# Designing a minibinder against a bacterial four-helix bundle protein

A phenylalanine stands out from one helix of this target, a bacterial four-helix bundle protein, its ring flanked by arginine, lysine and tyrosine side chains. An 88-residue minibinder is modelled against that surface. Nothing here was measured: structures and binding effects alike are computational predictions.

Target sequence: MKLEEFKVYQLSMEIAEKIWAIVDGWNYFAKDTVGKQLVRAVDSVAANLSEGYGRYHFRESINFSCDSRGSLFETKTWLTKARNRKLLKTSDYLLFSQQIYDIGVRLNNYIKSIGKINNHKYNGAANDN

Starting binder: MSKKNKKKISLKEGYKIILEALKNSNKKYSEKTIKKIKEVLNRLDPPDRFNAQMRLFFAVEDAEGASPREIYEVLVKLVEKILKELDQ

Folding the sequences together gives this model.
Amino acid sequence: MKLEEFKVYQLSMEIAEKIWAIVDGWNYFAKDTVGKQLVRAVDSVAANLSEGYGRYHFRESINFSCDSRGSLFETKTWLTKARNRKLLKTSDYLLFSQQIYDIGVRLNNYIKSIGKINNHKYNGAANDN
Amino acid sequence: MSKKNKKKISLKEGYKIILEALKNSNKKYSEKTIKKIKEVLNRLDPPDRFNAQMRLFFAVEDAEGASPREIYEVLVKLVEKILKELDQ
């Protein structure tokens, strides 16, 4: 297991738990609308990473990791809606925005590293096949 | 006629086109400017596209209550900074 891979998964699980704790305190209408979408999006970041990690075909691993990037943007969108609807105070929004940004940088680096391994070992790049 | 087969561009060239679009935008962040930025981003290789999307659209969304003019100013300063970084 690569260190960067472990860290991006760990951070994704951690932010999901923090977001869950905040949404759990919302009224029922907010939970059933914004909360449902926000929790689903942020949980999907880690879920897509673990799905990609479990695949032994690097192409599939890249596809699921790219799905994690989409889930990050969806999470950012629902965080923005929560702030605009006064469900999330600005200080919490900015903290989560920074955490999502950090995860995104790490995820993009992970996807690049998968591409290098794939080209080196499996895809018939000039060095591998 | 296919617009989906546009030639890929470098990250630096992408930001140059975005800066030009911003400076031509009557100093307001508008739907026309957003459309142009998205068009340019789609011409980047995927890793560069993702990073540029994060830097640009996170900056916009983080600017709570900002007017279209204020968003314009944030983005111009950000893109100028990025281009300076890429020149070094």

The binder's third helix lies across target Phe73, which meets binder Phe50, Met54 and Phe58. At one end, binder Pro47 reaches target Asn108 and Lys112. At the other, binder Glu61, Asp62 and Glu64 face a polar patch around target Lys76 and Arg83. Each round edits the current lead, initially the starting binder, and is compared with it.

1. What happens when binder Pro46 goes to Gly and Glu61 to Asp? The modelled interface improves greatly, and both edits carry forward. Pro46 only grazed target Arg69, whereas Gly46 makes a backbone hydrogen bond to target Asp128. The shorter Asp61 gives up contact with target Lys76 and a hydrogen bond to Thr80, but still touches Thr80 and keeps the backbone bond to Arg83. Binder Asp62 loses touch with target Leu94. Glycine's flexibility may help at the start of the third helix, though neither edit is tested alone.

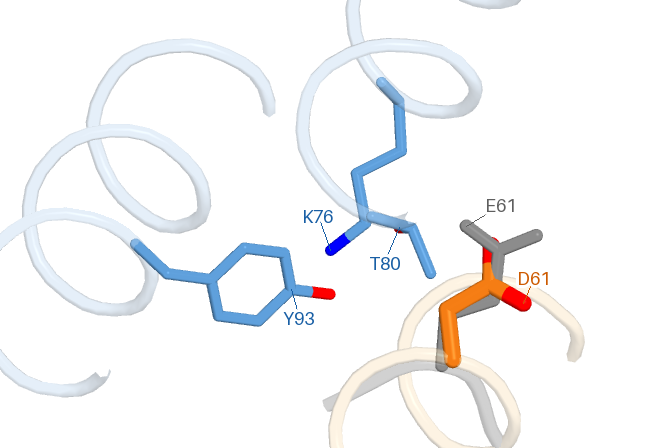
Glu61 to Asp near target Lys76, Thr80 and Tyr93, with the old side chain gray, the new one orange and target residues blue. Throughout, dashed lines are the polar contacts of just the one model drawn; the text follows the consensus of the predictions, so the two can differ.

2. How does the binder fare with Asp45 to His and Phe50 to Trp? The modelled interaction gets weaker, so both are dropped. Loop position 45 skims target Asp128 either way. Trp50 keeps target Arg69, Phe73 and Asn108 but loses Gly104, suggesting that the larger ring fits less well into the hollow over that glycine.

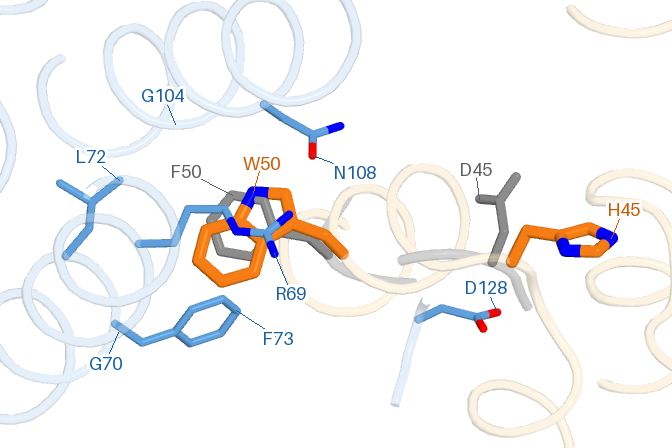
Phe50 to Trp and Asp45 to His, with target Arg69, Phe73, Gly104, Asn108 and Asp128.

3. What follows from Pro47 to Ala with Phe50 to Leu? The pair is predicted to diminish binding sharply and is discarded. The variant cannot be placed reliably, so its contacts are unknown. Pro47 lay against target Lys112 and Asn129, and Phe50 spanned Arg69 to Asn108; smaller side chains may leave this end underfilled.

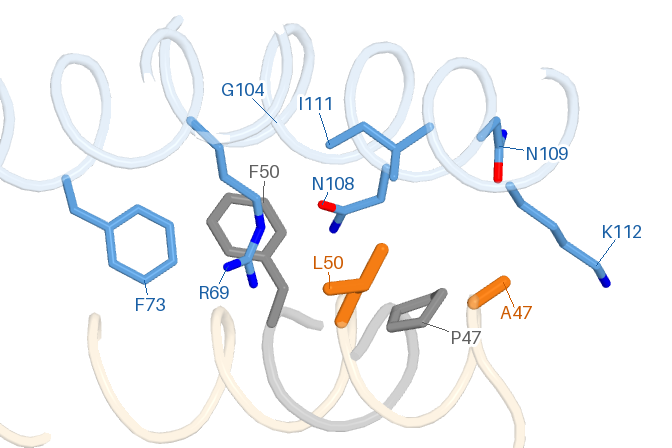
Phe50 to Leu and Pro47 to Ala, with target Arg69, Phe73, Asn108 and Lys112.

4. What is the effect of Arg49 to His and Phe58 to Val? The modelled interface deteriorates severely, with no dependable binding position, and the current lead stands. Arg49 formed a salt bridge with target Asp128, which a short, mostly neutral histidine is unlikely to preserve. Valine probably cannot fill Phe58's space among target Phe73, Lys76, Ile100 and Tyr101.

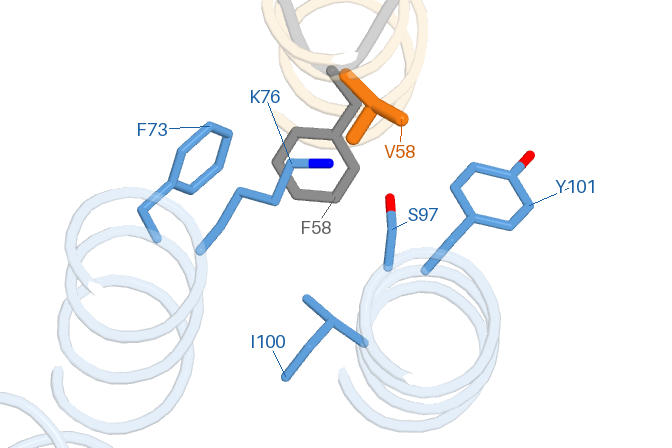
Phe58 to Val, overlaid on the earlier pose, with target Phe73, Lys76, Ile100 and Tyr101.

5. Where do Gly46 to Pro and Glu64 to Pro take the design? The modelled interaction gets much weaker, and neither stays. No trustworthy arrangement emerges. Restoring Pro46 may cost the backbone bond to target Asp128, while proline in the loop at 64 cannot reproduce glutamate's salt bridge to target Arg83 or its hydrogen bond to Thr90.

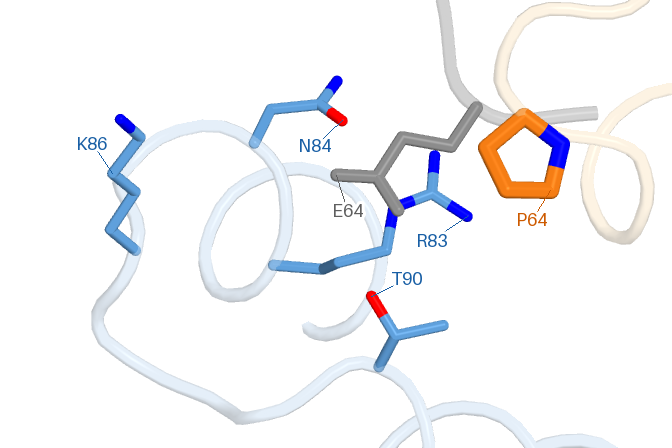
Edit Glu64 to Pro beside target Arg83, Asn84, Lys86 and Thr90.

6. What comes of Pro47 to Asn with Gln53 to Met? These edits are predicted to boost binding, and they join the current lead. Asn47 keeps the backbone bond to target Asn108 and the contact with Lys112. It loses Asn129, but rests against Asn108 and hydrogen-bonds to Arg69, which proline's side chain cannot do. Met53 touches target Phe73 as glutamine did, perhaps offering the ring a greasier partner. Either edit could contribute.

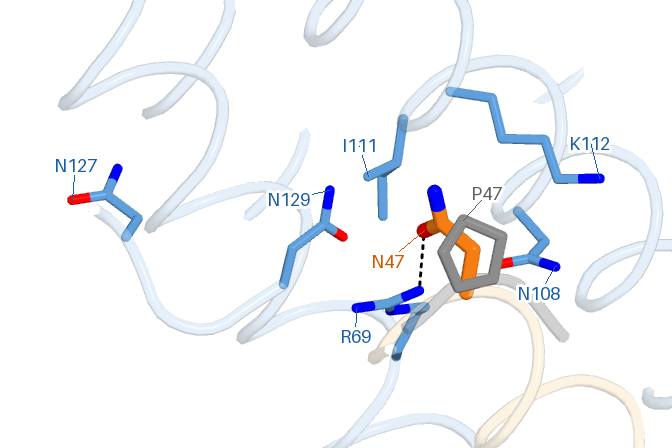
Pro47 to Asn among target Arg69, Asn108, Lys112 and Asn129.

7. How do Asn5 to Gly and Glu64 to Tyr play out? The modelled interface deteriorates greatly, and both are set aside. Loop position 5 has no lasting target contact in either form. Tyr64 leans on target Asn84, abandoning glutamate's contact with Arg83 and hydrogen bond to Thr90, which is the likelier cause.

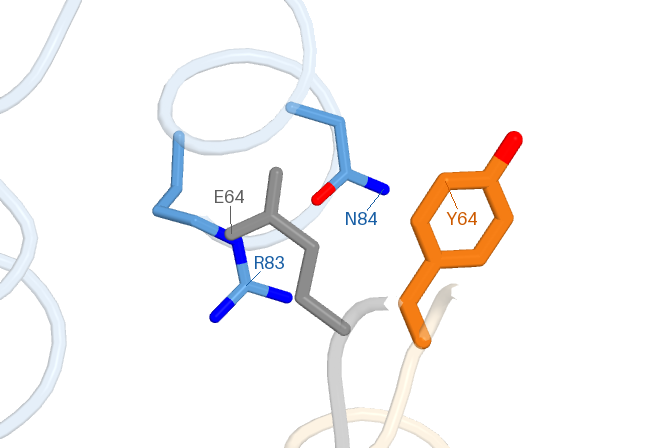
Glu64 to Tyr, with the old binder overlaid on the new pose, near target Arg83 and Asn84.

8. And if Glu64 to Tyr comes with Lys3 to Ser? This pair is also predicted to diminish binding greatly and is dropped. Loop position 3 stays off the interface, and Tyr64 again trades target Arg83 and Thr90 for Asn84. The same result with a different companion edit points toward the tyrosine.

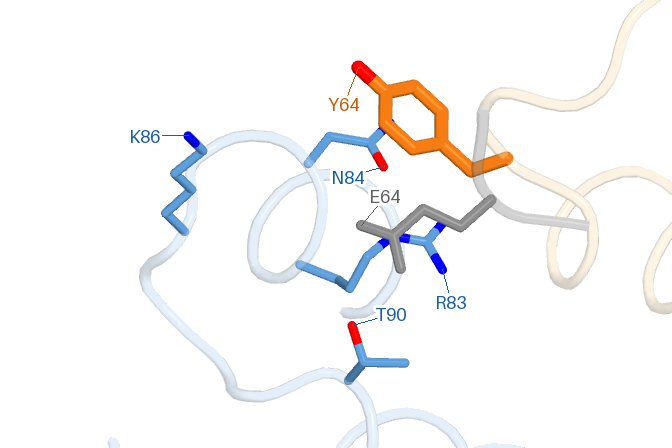
Glu64 to Tyr beside target Arg83, Asn84, Lys86 and Thr90.

9. What do Asn47 to Ser and Phe58 to Trp bring? The modelled interaction gets weaker, leaving the current lead in place. Ser47 retains the backbone bond to target Asn108 but loses the hydrogen bond to Arg69, perhaps being too short. Trp58 meets the same target residues as phenylalanine, yet binder Asp62 loses its hydrogen bond to target Ser97, possibly because the bulkier ring nudges the helix.

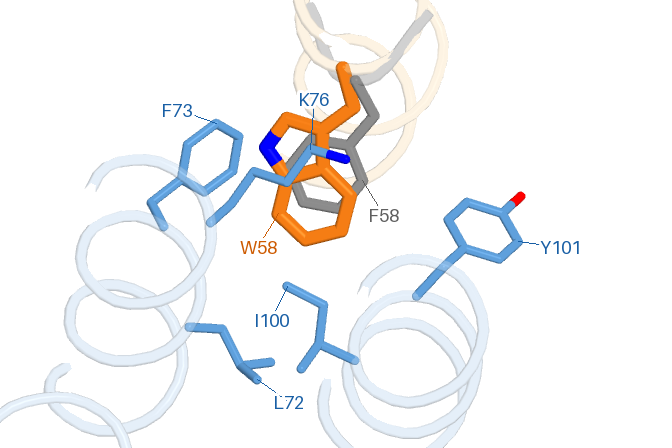
Phe58 to Trp among target Phe73, Lys76, Ile100 and Tyr101.

10. What results from Lys3 to Ser with Ile34 to Lys? The modelled interface is essentially unchanged, and the edits are not kept. Neither position 3 nor position 34, in the second helix, holds a target contact before or after. Serine's apparent harmlessness here further implicates Tyr64 in round 8.

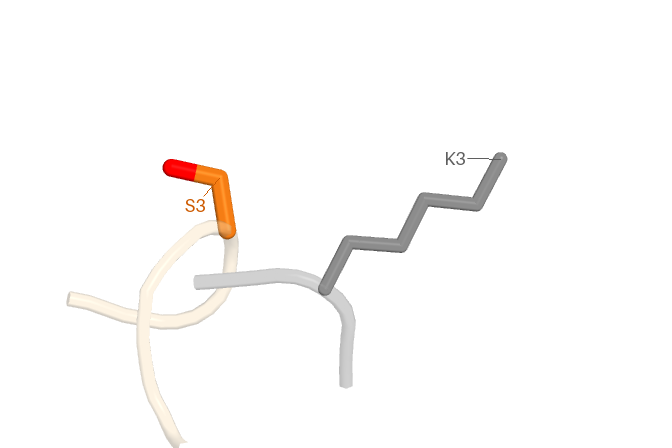
Lys3 to Ser, with no target residue near enough to draw.

11. How does the design respond to Arg55 to Phe and Asp62 to His? Predicted binding diminishes steeply, so both are rejected. The variant has no reliable placement. Arg55 lay against target Tyr101, while Asp62 formed a salt bridge with Lys76 and hydrogen bonds to Tyr93 and Ser97. Histidine lacks the negative charge that probably organizes this network.

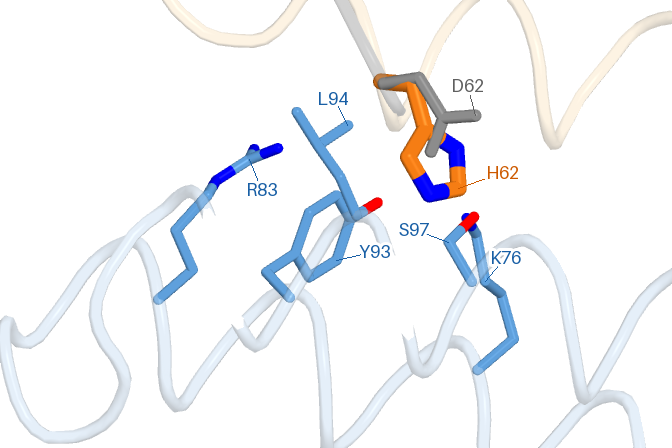
Asp62 to His, overlaid on the earlier pose, with target Lys76, Tyr93 and Ser97.

12. What happens with Leu11 to Lys and Glu31 to Pro? The modelled interface deteriorates, and the current lead remains. These positions, in the first and second helices, make no sustained target contact in either design, so contacts do not explain the result. Replacing a hydrophobic residue or introducing a helical proline might disturb the binder's own fold.

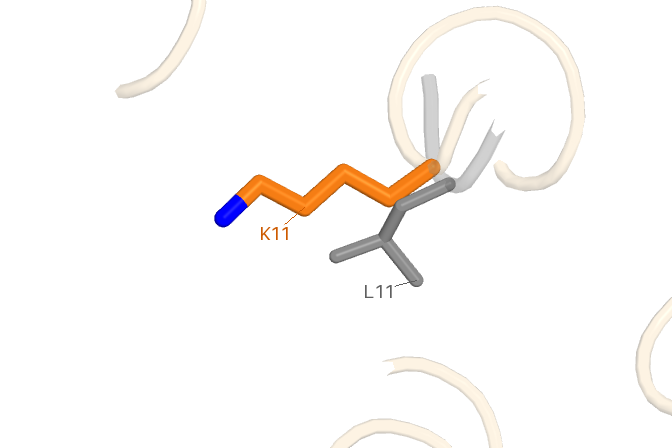
Leu11 to Lys, with no target residue within drawing range.

13. What is the outcome of Phe50 to Met with Met54 to Ser? The modelled interaction gets far weaker, and both are discarded. No credible docking is found. Both original side chains covered target Phe73 and Gly104, with Met54 also reaching Tyr101 and Val105. Losing a ring and adding a small polar residue probably hollows out this hydrophobic centre.

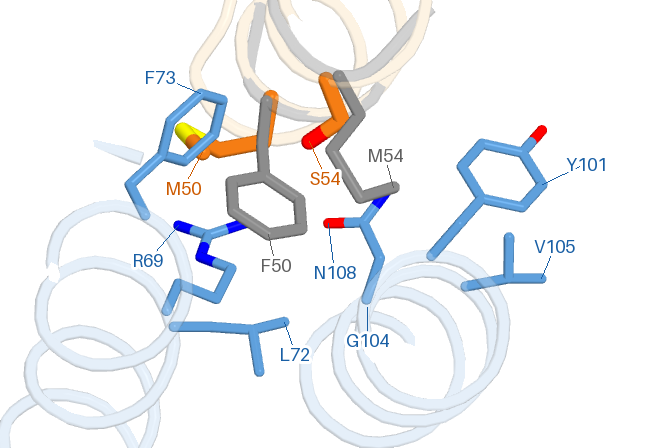
Phe50 to Met and Met54 to Ser, overlaid on the earlier pose, with target Phe73, Tyr101, Gly104 and Val105.

14. How do Met53 to Leu and Glu64 to Gln turn out? They are predicted to diminish binding greatly and are not retained. Leu53 still touches target Phe73. Gln64 hydrogen-bonds to target Arg83 and Asn84 but loses Thr90. Elsewhere, binder Arg55 gains a hydrogen bond to target Tyr101 and Asp62 touches Leu94, while Asp61 leaves Thr80. The new bonds may not make up for the missing negative charge beside Arg83.

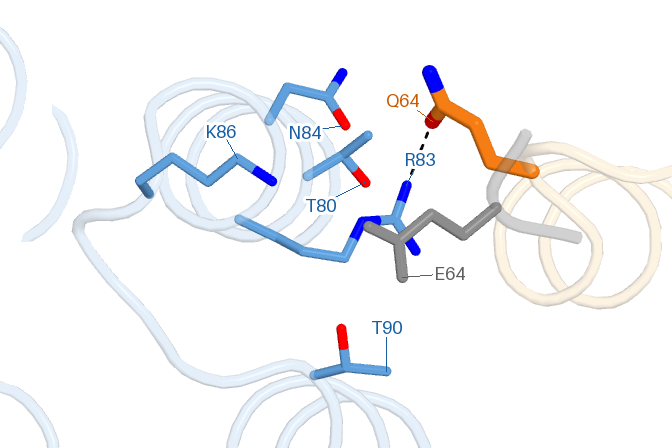
Glu64 to Gln near target Thr80, Arg83, Asn84 and Thr90.

15. What follows from Asp45 to Asn and Glu64 to Arg? The modelled interface deteriorates sharply, so neither is adopted. Position 45 has no persistent target contact in either form. Arg64 still touches target Arg83 but loses the hydrogen bond to Thr90 and brings positive charges together, making repulsion a plausible cause.

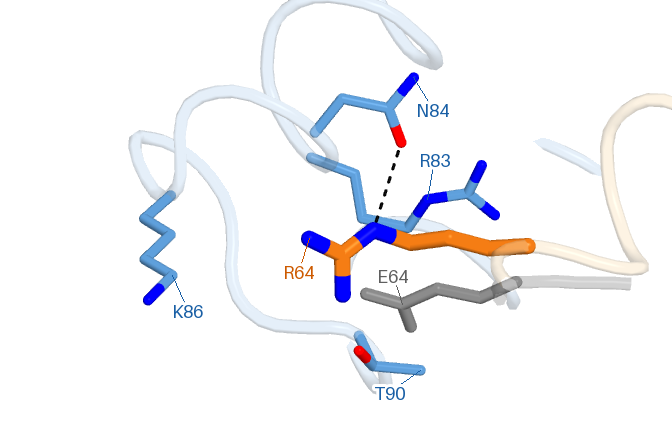
Glu64 to Arg beside target Arg83, Lys86 and Thr90.

16. What do Arg55 to Val and Asp62 to Tyr do? The modelled interaction gets much weaker, and the current lead holds. The binder's position becomes uncertain. Valine may fall short of target Tyr101, and bulky, neutral tyrosine cannot replace the salt bridge to Lys76. As in round 11, positions 55 and 62 change together, so their effects cannot be separated.

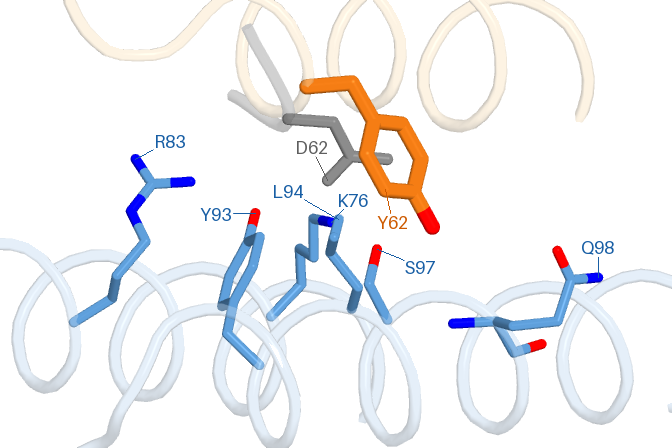
Asp62 to Tyr, overlaid on the earlier pose, with target Lys76, Tyr93 and Ser97.

17. What comes of Met53 to Tyr with Met54 to Leu? Predicted binding diminishes greatly, and both are dropped. Tyr53 stays against target Phe73. Leu54 keeps Tyr101, Gly104 and Val105 but loses Phe73, suggesting that methionine's unbranched reach matters, although the tyrosine may share responsibility.

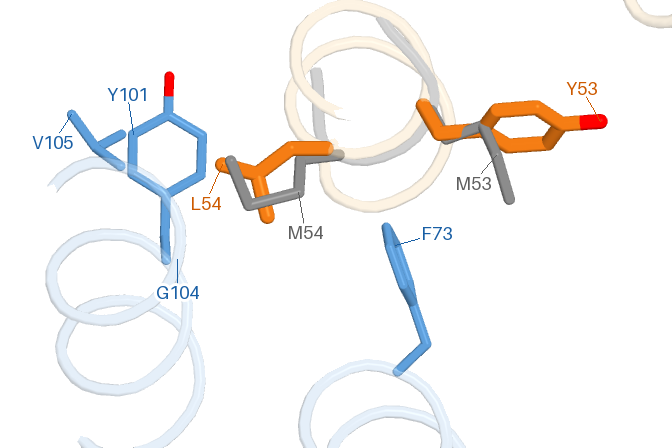
Met54 to Leu and Met53 to Tyr, with target Phe73, Tyr101, Gly104 and Val105.

The best design overall comes from round 6 and carries Pro46 to Gly, Pro47 to Asn, Gln53 to Met and Glu61 to Asp. Its interface is confidently modelled and predicted to be much better than the starting one.

Final binder: MSKKNKKKISLKEGYKIILEALKNSNKKYSEKTIKKIKEVLNRLDGNDRFNAMMRLFFAVDDAEGASPREIYEVLVKLVEKILKELDQ

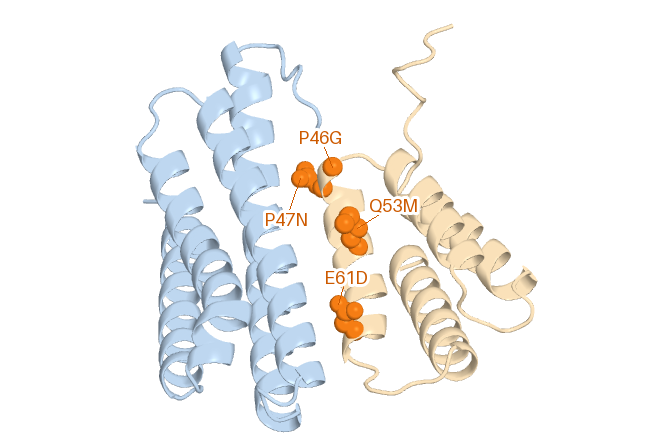
The final complex, with the target pale blue, the binder pale orange and side chains that differ from the start as orange spheres.

Since edits came in pairs, individual preferences remain inferences. The predictions favor a hydrophobic helix face over target Phe73, Ile100, Tyr101, Gly104 and Val105, with phenylalanine at binder positions 50 and 58 and methionine at 53 and 54. At one end, they favor flexible Gly46 and an Asn47 that hydrogen-bonds to target Arg69 and Asn108. At the other, they favor acidic side chains: Asp61 by target Thr80, Asp62 between Lys76, Tyr93 and Ser97, and Glu64 against Arg83 and Thr90. They argue against shrinking or enlarging the central phenylalanines, shortening Met54, replacing Arg55 and Asp62 together, or putting a neutral or positive residue at 64.